Antibody substitutions at a mixed polar and nonpolar site on a single-stranded DNA-binding protein

This site asks an antibody to handle two kinds of chemistry at once. It has leucine, valine, proline and tyrosine side chains that can be buried, and close by are charged and polar groups that need either water or a hydrogen-bonding partner. The target was a single-stranded DNA-binding protein from an unclassified Pseudoalteromonas, possibly one domain of it, and the binder was an antibody Fv. All structures and binding effects described here came from computation, and none was measured.

Target sequence: MSVIIEVMDTNNSHLPKPRTIKGKDGKADRVIYDQTAFAHLGGVFPVEMRLTHNDVSEVLEVGKYLLHPTSFKVGRFGGLEIDNFNMVLEPYTPAAK

Starting antibody: VH: EVQLVESGGGLVQPGGSLRLSCAASGFTFSKYAMSWVRQAPGKGLEWVSVIGRFGRIYYADSVKGRFTISRHNSKNTLYLQMNSLRAEDTAVYYCARGEYWLDVWGQGTTVTVSS VL: DIVMTQSPSFLSASVGDRVTITCRASQGVLEHLLAWYQQKPGKAPKLLIYAANILQSGVPSRFSGSGSGTEFTLTISSLQPEDFATYYCQQYSGLSKMTFGQGTKLEIK

Backbone model:
């Protein structure tokens, strides 16, 4: 079982948007990369969400992806939660030969 | 050190074909989009094609239908198959790493299309 | 396609000068995907700046970029002998199409 995360070309929202995180106490600045995606959660419409990447090479192409089970954790109150800082997404290709 | 090395350029007649290769080293090739950019003698840079890490492909209109980009991840190699070559395809062809901006470039390989 | 037009096409300057190169787009472009490259004769281009104003690793701080919408600039605050080269701006469109400016050749006076 997996949640489908979709990257769509909607008004260029799938393209990486760099954001600089300022370094502290002599440490170098870093650049992280945001992109918009859409989660298929069982409703009529997918729900907009944000993906954040540490390197531009991690930015996902337009397409559908399976949310890997390792993307979840059990929270401090015992609930199943998304691990937002360790999401694992794999390309989803419907039944192709 | 990150390195890209092109090969396969040469002299070819109009209507002919040529296959360019780009050998990558020093980074995890399969995790990067890869591009071809060309530069005609005395002219500026012209983007040719990109292939994404999951295989999504785009071409410049000037080469669509004639050129085919491909990659072989286990061999760390990018390819450009050029068919139906024309005089205006004469250029230095660069292999480059990336899609949105190109952070590593090879030295280029020269393609001359002439009678 | 988006046409990127650089001005000037040719620039003569002295070591120590402040140099500004302008790149104009035929329509609005995404500044977070705007890049600048340096190319020396017989060599491949080298990325200087991406996202309009972020320096690539290893690029001297005398290089800077700015702009938005249709107009972008590359500035060299104090020209050094190794900076004589041709400079290109580059945009990336949402249709995965990349276009470059025609280039600005910077020569020693």
């Amino acid at each position: 079982m997996s949640v489908i995360i979709e990257v769509m070309d909607t008004n260029n929202s799938h393209l990486p948007k760099p954001r600089t995180i300022k370094g502290k106490d002599g440490k170098a600045d870093r650049v992280i990369y945001d992109q918009t995606a859409f989660a298929h959660l069982g409703g009529v419409f997918p729900v907009e969400m944000r993906l954040t990447h540490n390197d531009v090479s991690e930015v996902l192409e337009v397409g559908k992806y399976l949310l890997h089970p390792t993307s979840f954790k059990v929270g401090r109150f015992g609930g199943l939660e998304i691990d937002n800082f360790n999401m694992v997404l794999e390309p989803y290709t419907p039944a192709a030969k | 050190e990150v390195q890209l090395v092109e090969s396969g350029g040469g002299l070819v007649q109009p209507g002919g074909s040529l296959r360019l290769s780009c050998a990558a080293s020093g980074f995890t090739f399969s995790k990067y989009a890869m591009s071809w950019v060309r530069q005609a003698p005395g002219k500026g840079l012209e983007w040719v094609s990109v292939i994404g890490r999951f295989g999504r492909i785009y071409y410049a209109d000037s080469v669509k239908g004639r050129f085919t980009i491909s990659r072989h991840n286990s061999k760390n190699t990018l390819y450009l198959q050029m068919n139906s070559l024309r005089a205006e395809d004469t250029a230095v062809y660069y292999c480059a790493r990336g899609e949105y901006w190109l952070d590593v470039w090879g030295q280029g390989t020269t393609v001359t299309v002439s009678s | 396609d988006i046409v990127m037009t650089q001005s000037p096409s040719f620039l003569s300057a002295s070591v120590g000068d402040r140099v500004t190169i302008t790149c104009r787009a035929s329509q609005g472009v995404l500044e977070h995907l705007l890049a600048w490259y340096q190319q020396k004769p017989g060599k491949a281009p080298k990325l200087l700046i991406y996202a309009a104003n972020i320096l690539q690793s290893g690029v001297p701080s005398r290089f800077s970029g700015s702009g938005s919408g249709t107009e972008f600039t590359l500035t060299i605050s104090s020209l050094q002998p190794e900076d004589f080269a041709t400079y290109y701006c580059q945009q990336y469109s949402g249709l995965s199409k990349m276009t470059f400016g025609q280039g600005t050749k910077l020569e020693i006076k």

Residues are numbered sequentially along each chain, not by an antibody numbering scheme. In the starting model, heavy-chain CDR-H2 lay along target residues S57 to V62, while CDR-H3 reached between the target's L15 to P18 stretch and its Y33, V56 and V59. The light chain met the target from N12 to P18 and at V31. Each mutant was made from the best design so far and compared with it.

Heavy-chain Y32F, in CDR-H1, left predicted binding about the same and was not kept. Phenylalanine rested against target S57 as tyrosine had, which suggests that the hydroxyl added little. Elsewhere, the backbone of light-chain G94 picked up a hydrogen bond to target N12, with no evident benefit.

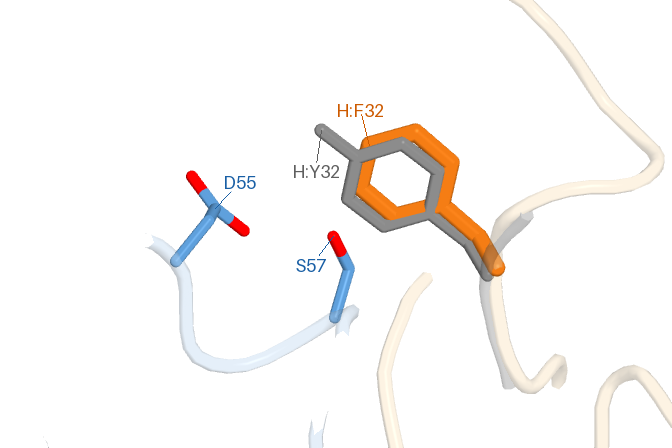
Heavy-chain Y32F near target D55 and S57, with the old side chain in gray, the new one in orange and target residues in blue. Each close-up shows one of several predicted models, with close polar atoms joined by dashes; only those that persist from model to model count as bonds in the text.

Heavy-chain Y100D, in CDR-H3, gave a predicted loss. The tyrosine had lain against target L15, P16, V56 and V59, an entirely nonpolar group. Aspartate held no lasting contact, and the antibody adopted a different pose. A short, charged side chain probably could neither cover that surface nor make up for the water it would shed there.

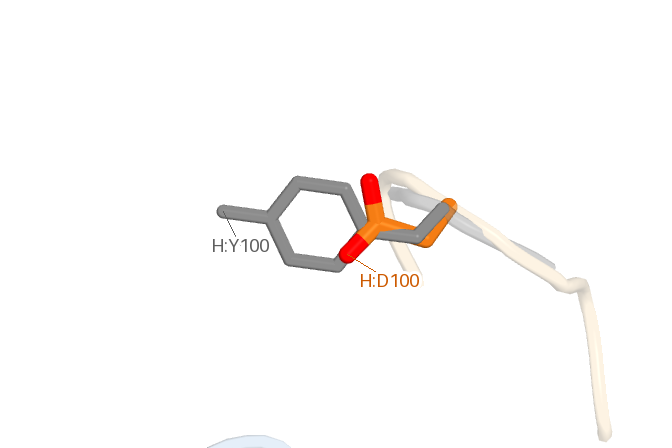
Heavy-chain Y100D, with the old binder laid onto the new pose and no target residue close enough to be drawn.

Light-chain G94S, in CDR-L3, brought a predicted loss. Glycine had grazed target N12 and L15, whereas serine had no stable contact. Light-chain H32 lost target K17 and P18, and light-chain L33 lost P16, although other antibody residues made new contacts with L15, P16 and P18. This rearrangement may have been the cost, but the contacts do not show why serine caused it.

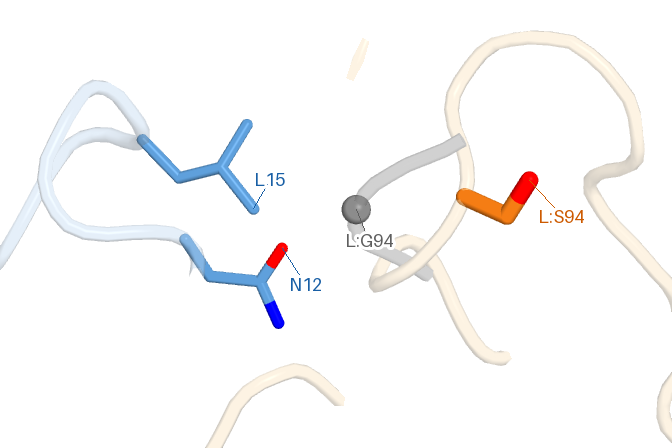
Light-chain G94S beside target N12 and L15.

Light-chain Y50Q, in the framework next to CDR-L2, made no appreciable difference to the prediction and was set aside. Tyrosine had only brushed target V31 and Y33, and glutamine formed a hydrogen bond to Y33. Heavy-chain R56 meanwhile lost touch with target V62. An added hydrogen bond need not help, since both partners give up bonds to water to make it.

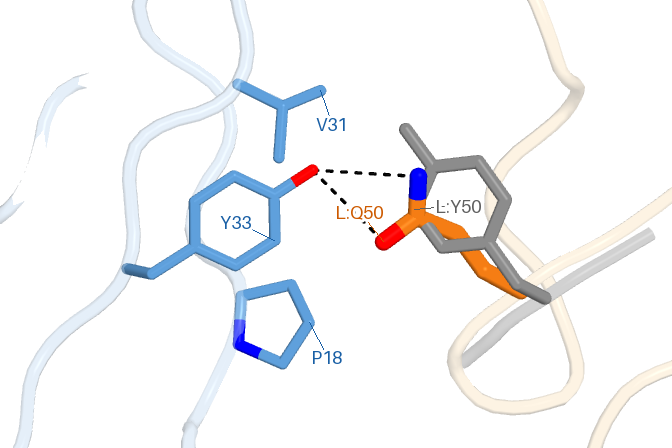
Light-chain Y50Q with target P18, V31 and Y33.

With heavy-chain Y100S, the result was a predicted loss. Serine only skimmed target L15 and P16 and no longer reached V56 or V59. Neighboring antibody residues shifted their contacts around target P16 and P18 without making up the deficit. Because serine is neutral and retains a hydroxyl, the missing bulk of the ring seems the likely cause.

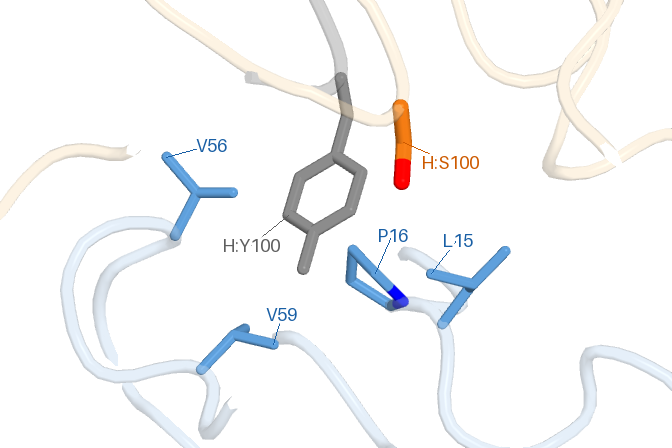
Heavy-chain Y100S with target L15, P16, V56 and V59.

Heavy-chain R53K, in CDR-H2, was neutral in the prediction and was not carried forward. Like arginine, lysine donated hydrogen bonds to the backbone of target S57 and E58, and its own backbone still bonded to E61. Its close packing against E58 disappeared, as did the contact of heavy-chain R56 with target V62. Either long, positive side chain appeared able to serve these backbone carbonyls.

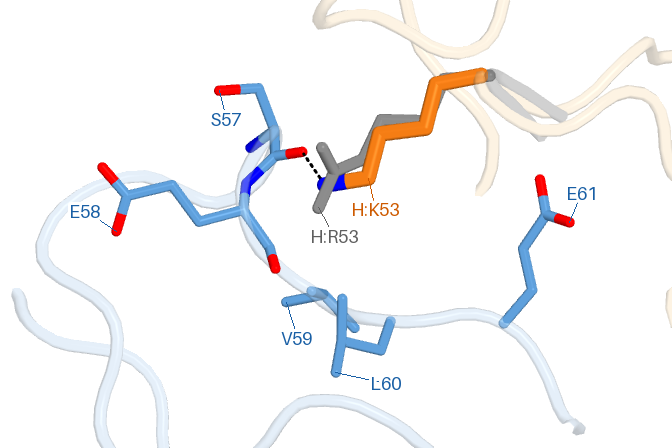
Heavy-chain R53K along target S57, E58, V59, L60 and E61.

Heavy-chain Y100E produced a large predicted loss. The complex could not be modelled reliably, so no new contacts can be described. Glutamate is longer than aspartate, but in the earlier pose it would still bring a carboxylate toward the nonpolar target residues that tyrosine had covered, a plausible reason for the loss.

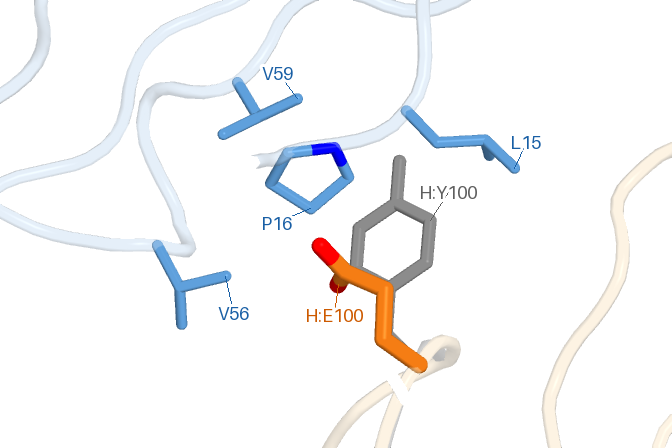
Heavy-chain Y100E laid onto the earlier design's pose, with target L15, P16, V56 and V59.

Predicted binding was essentially unchanged by heavy-chain K31M, in CDR-H1, and lysine was retained. Both side chains made only glancing contact with target S57. At this edge of the interface, exchanging a positive charge for a nonpolar group apparently mattered little.

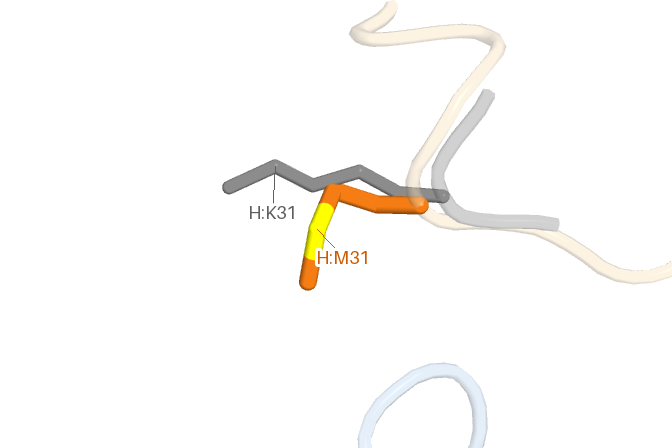
Heavy-chain K31M, with no target residue close enough to be drawn.

Light-chain Y50R gave a predicted gain and became the best design so far. Arginine replaced the tyrosine's faint contacts with target V31 and Y33 by a hydrogen bond to Y33, while light-chain A51 lost its contact with target P18. Glutamine had bonded to the same residue without a gain, so the bond alone does not explain the result. Arginine's longer reach or positive charge may have suited the tyrosine better, though the contacts do not settle this.

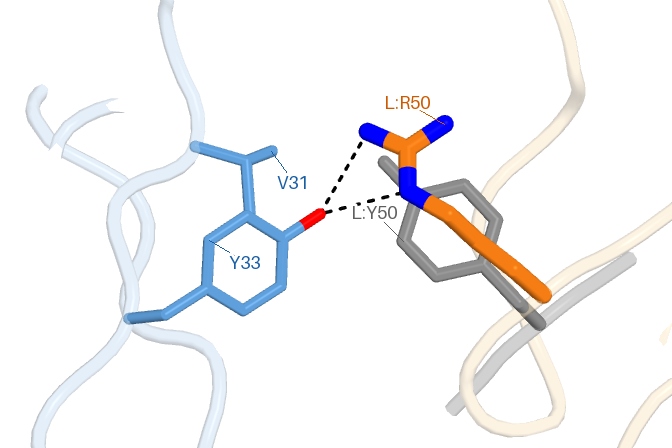
Light-chain Y50R with target V31 and Y33.

Light-chain L30Y, in CDR-L1, yielded neither a predicted gain nor a loss and was dropped. Leucine had touched target N12, and tyrosine added a hydrogen bond to that residue's backbone and extended to L15 and K17. Light-chain E31 and A51 also gained contacts, with target K17 and P18 respectively, but light-chain H32 lost both of those partners. The larger residue may simply have redistributed contact along this stretch.

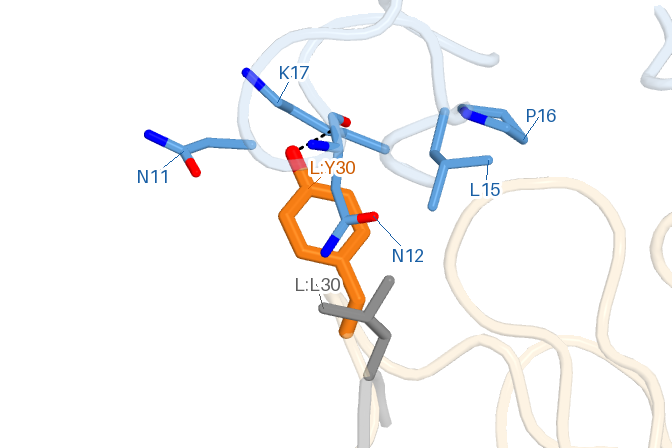
Light-chain L30Y beside target N11, N12, L15, P16 and K17.

For light-chain G94N, the prediction stayed level, and glycine remained. Glycine had been in light contact with target N12, H14 and L15, and asparagine found no consistent partner. Its tolerance argues against a strict need for glycine, although it was tested in a different background from serine.

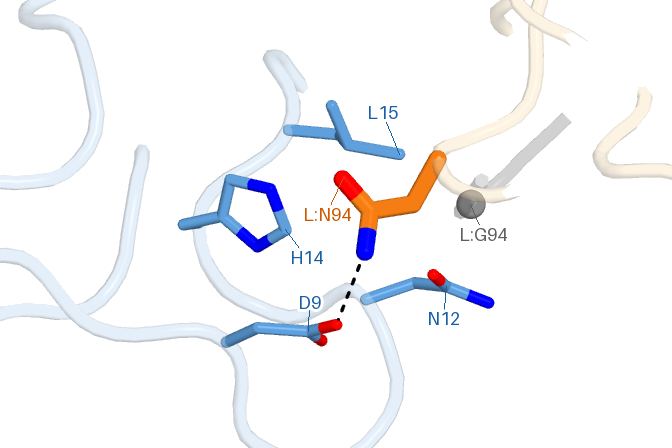
Light-chain G94N near target D9, N12, H14 and L15.

Heavy-chain R56K, in CDR-H2, had no clear predicted effect and was not adopted. Both residues lay against target E61. The exchange preserved a long, flexible, positive side chain beside an acidic one, which may be why it was tolerated.

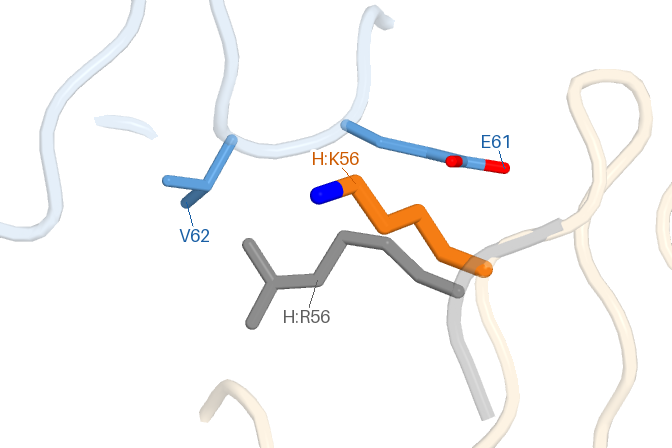
Heavy-chain R56K with target E61 and V62.

A predicted gain came from light-chain H32Y, in CDR-L1, which joined light-chain Y50R in the best design so far. Histidine had contacted target K17 and P18, and tyrosine kept both while extending to P16. Aromatic faces sit well against proline rings and the hydrocarbon part of lysine, so the larger ring probably covered this segment more fully.

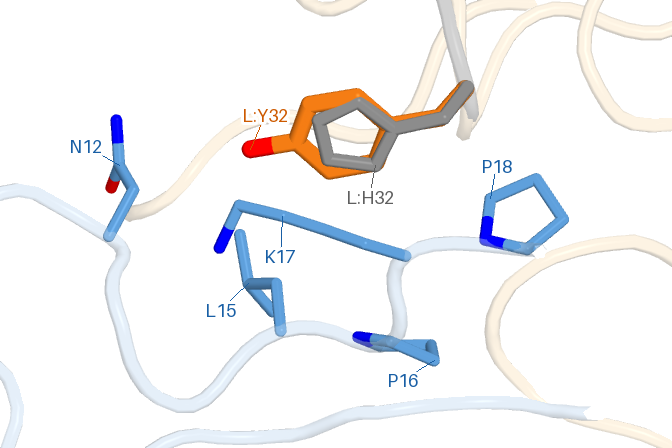
Light-chain H32Y with target N12, L15, P16, K17 and P18.

Heavy-chain F54V, in CDR-H2, led to a predicted loss. Phenylalanine had fitted against target E61, Y65 and P91. Valine kept E61 and P91, along with the backbone hydrogen bond to E61, but fell short of Y65. A new backbone bond from heavy-chain R56 to target E61 did not compensate, pointing to the lost aromatic contact as the likely cost.

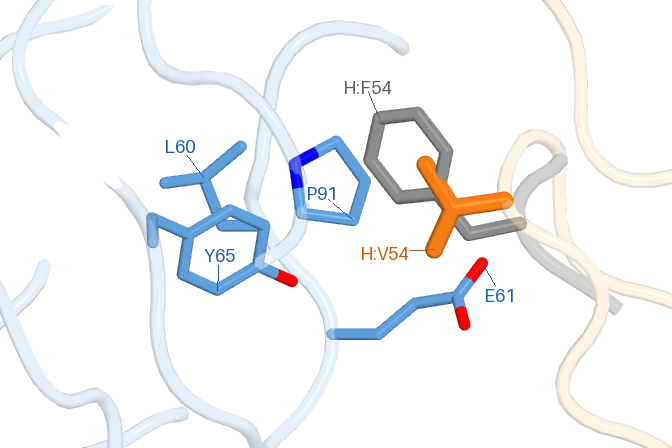
Heavy-chain F54V with target L60, E61, Y65 and P91.

Heavy-chain W101V, in CDR-H3, caused a large predicted loss. Tryptophan had spanned target Y33 and V56, while valine made no persistent contact, and neighboring heavy-chain Y100 lost V56 as well. New contacts from light-chain G94 and L95 around target D9 and H14 did not offset this. The indole probably both covered nonpolar surface and helped seat its neighbor.

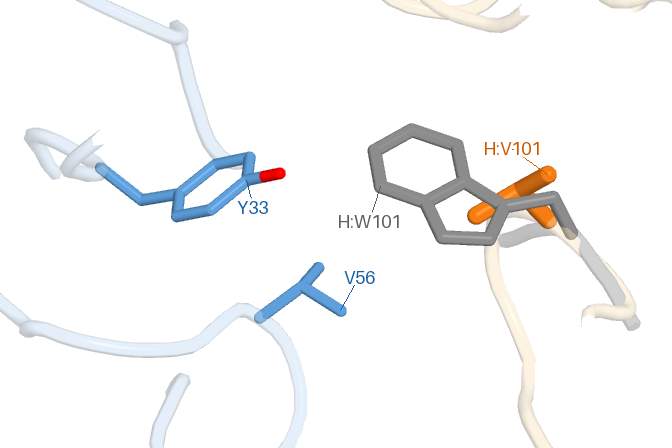
Heavy-chain W101V with target Y33 and V56.

Heavy-chain Y100I resulted in a predicted loss. In this background tyrosine contacted target P16, V56 and V59, of which isoleucine retained only P16. Heavy-chain R53 and F54 also lost their backbone hydrogen bonds to target E61, and F54 no longer rested against it. Being nonpolar was apparently not enough. Together with aspartate, serine and glutamate, this suggests that the position needed the reach and broad face of a ring.

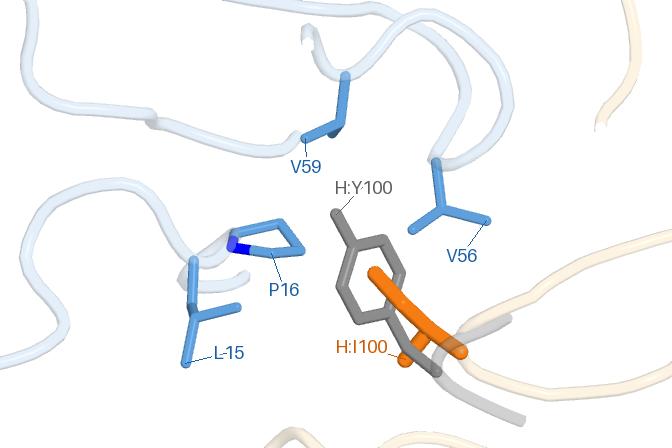
Heavy-chain Y100I with target L15, P16, V56 and V59.

Heavy-chain G52R, in CDR-H2, left the prediction about where it was and was not kept. Glycine had hardly reached target E61, whereas arginine lay against it and formed a salt bridge. However, heavy-chain R53 and F54 lost their backbone bonds to E61, and R53 lost its bond to the backbone of target S57. The new ion pair seems to have been traded for existing hydrogen bonds.

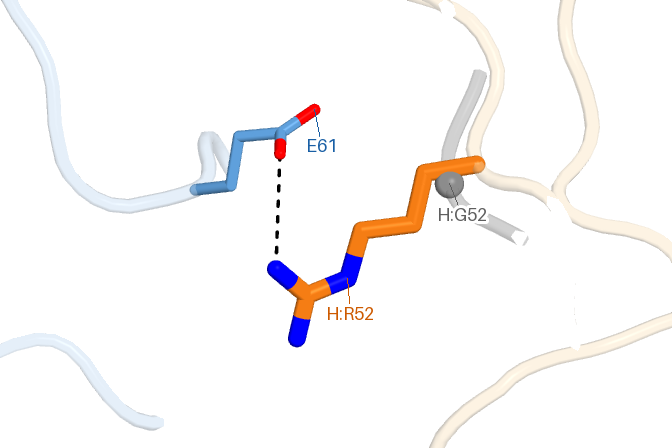
Heavy-chain G52R with target E61.

Light-chain G94E showed no predicted gain or loss and was not taken forward. Where glycine had only brushed target D9, N12 and L15, glutamate hydrogen-bonded to H14 and settled against H14 and L15. It also placed its negative charge near target D9, and heavy-chain F54 lost its backbone bond and packing with target E61. These effects may have cancelled.

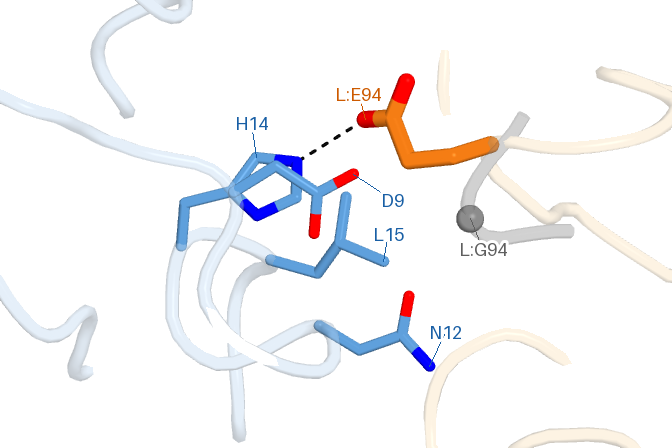
Light-chain G94E with target D9, N12, H14 and L15.

The best design overall carried light-chain Y50R and H32Y with an unchanged heavy chain. It showed a large predicted gain over the starting antibody, and its modelled interface was of moderate confidence.

Final antibody: VH: EVQLVESGGGLVQPGGSLRLSCAASGFTFSKYAMSWVRQAPGKGLEWVSVIGRFGRIYYADSVKGRFTISRHNSKNTLYLQMNSLRAEDTAVYYCARGEYWLDVWGQGTTVTVSS VL: DIVMTQSPSFLSASVGDRVTITCRASQGVLEYLLAWYQQKPGKAPKLLIRAANILQSGVPSRFSGSGSGTEFTLTISSLQPEDFATYYCQQYSGLSKMTFGQGTKLEIK

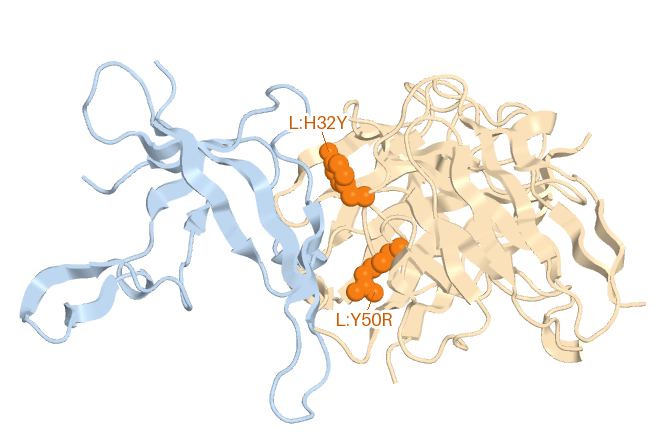
The whole final complex, with the target in pale blue, the antibody in pale orange and the side chains of light-chain Y50R and H32Y as orange spheres.

The predictions favor large aromatic side chains over this target's nonpolar surfaces: heavy-chain Y100 against target P16, V56 and V59, heavy-chain W101 against Y33 and V56, heavy-chain F54 against Y65 and P91, and light-chain Y32 along P16 to P18. Among the polar contacts, they favor arginine at light-chain position 50, facing target Y33. Arginine or lysine served equally at heavy-chain positions 53 and 56, beside the target's S57 and E58 backbone and its E61.

They weigh against smaller side chains at heavy-chain positions 54, 100 and 101, against acidic residues at heavy-chain position 100, and against serine at light-chain position 94. Heavy-chain positions 31 and 32 tolerated the substitutions tried. Added contacts at light-chain positions 30 and 94 or heavy-chain position 52 came with lost contacts elsewhere and brought no predicted gain, so a new interaction is best judged together with whatever it displaces.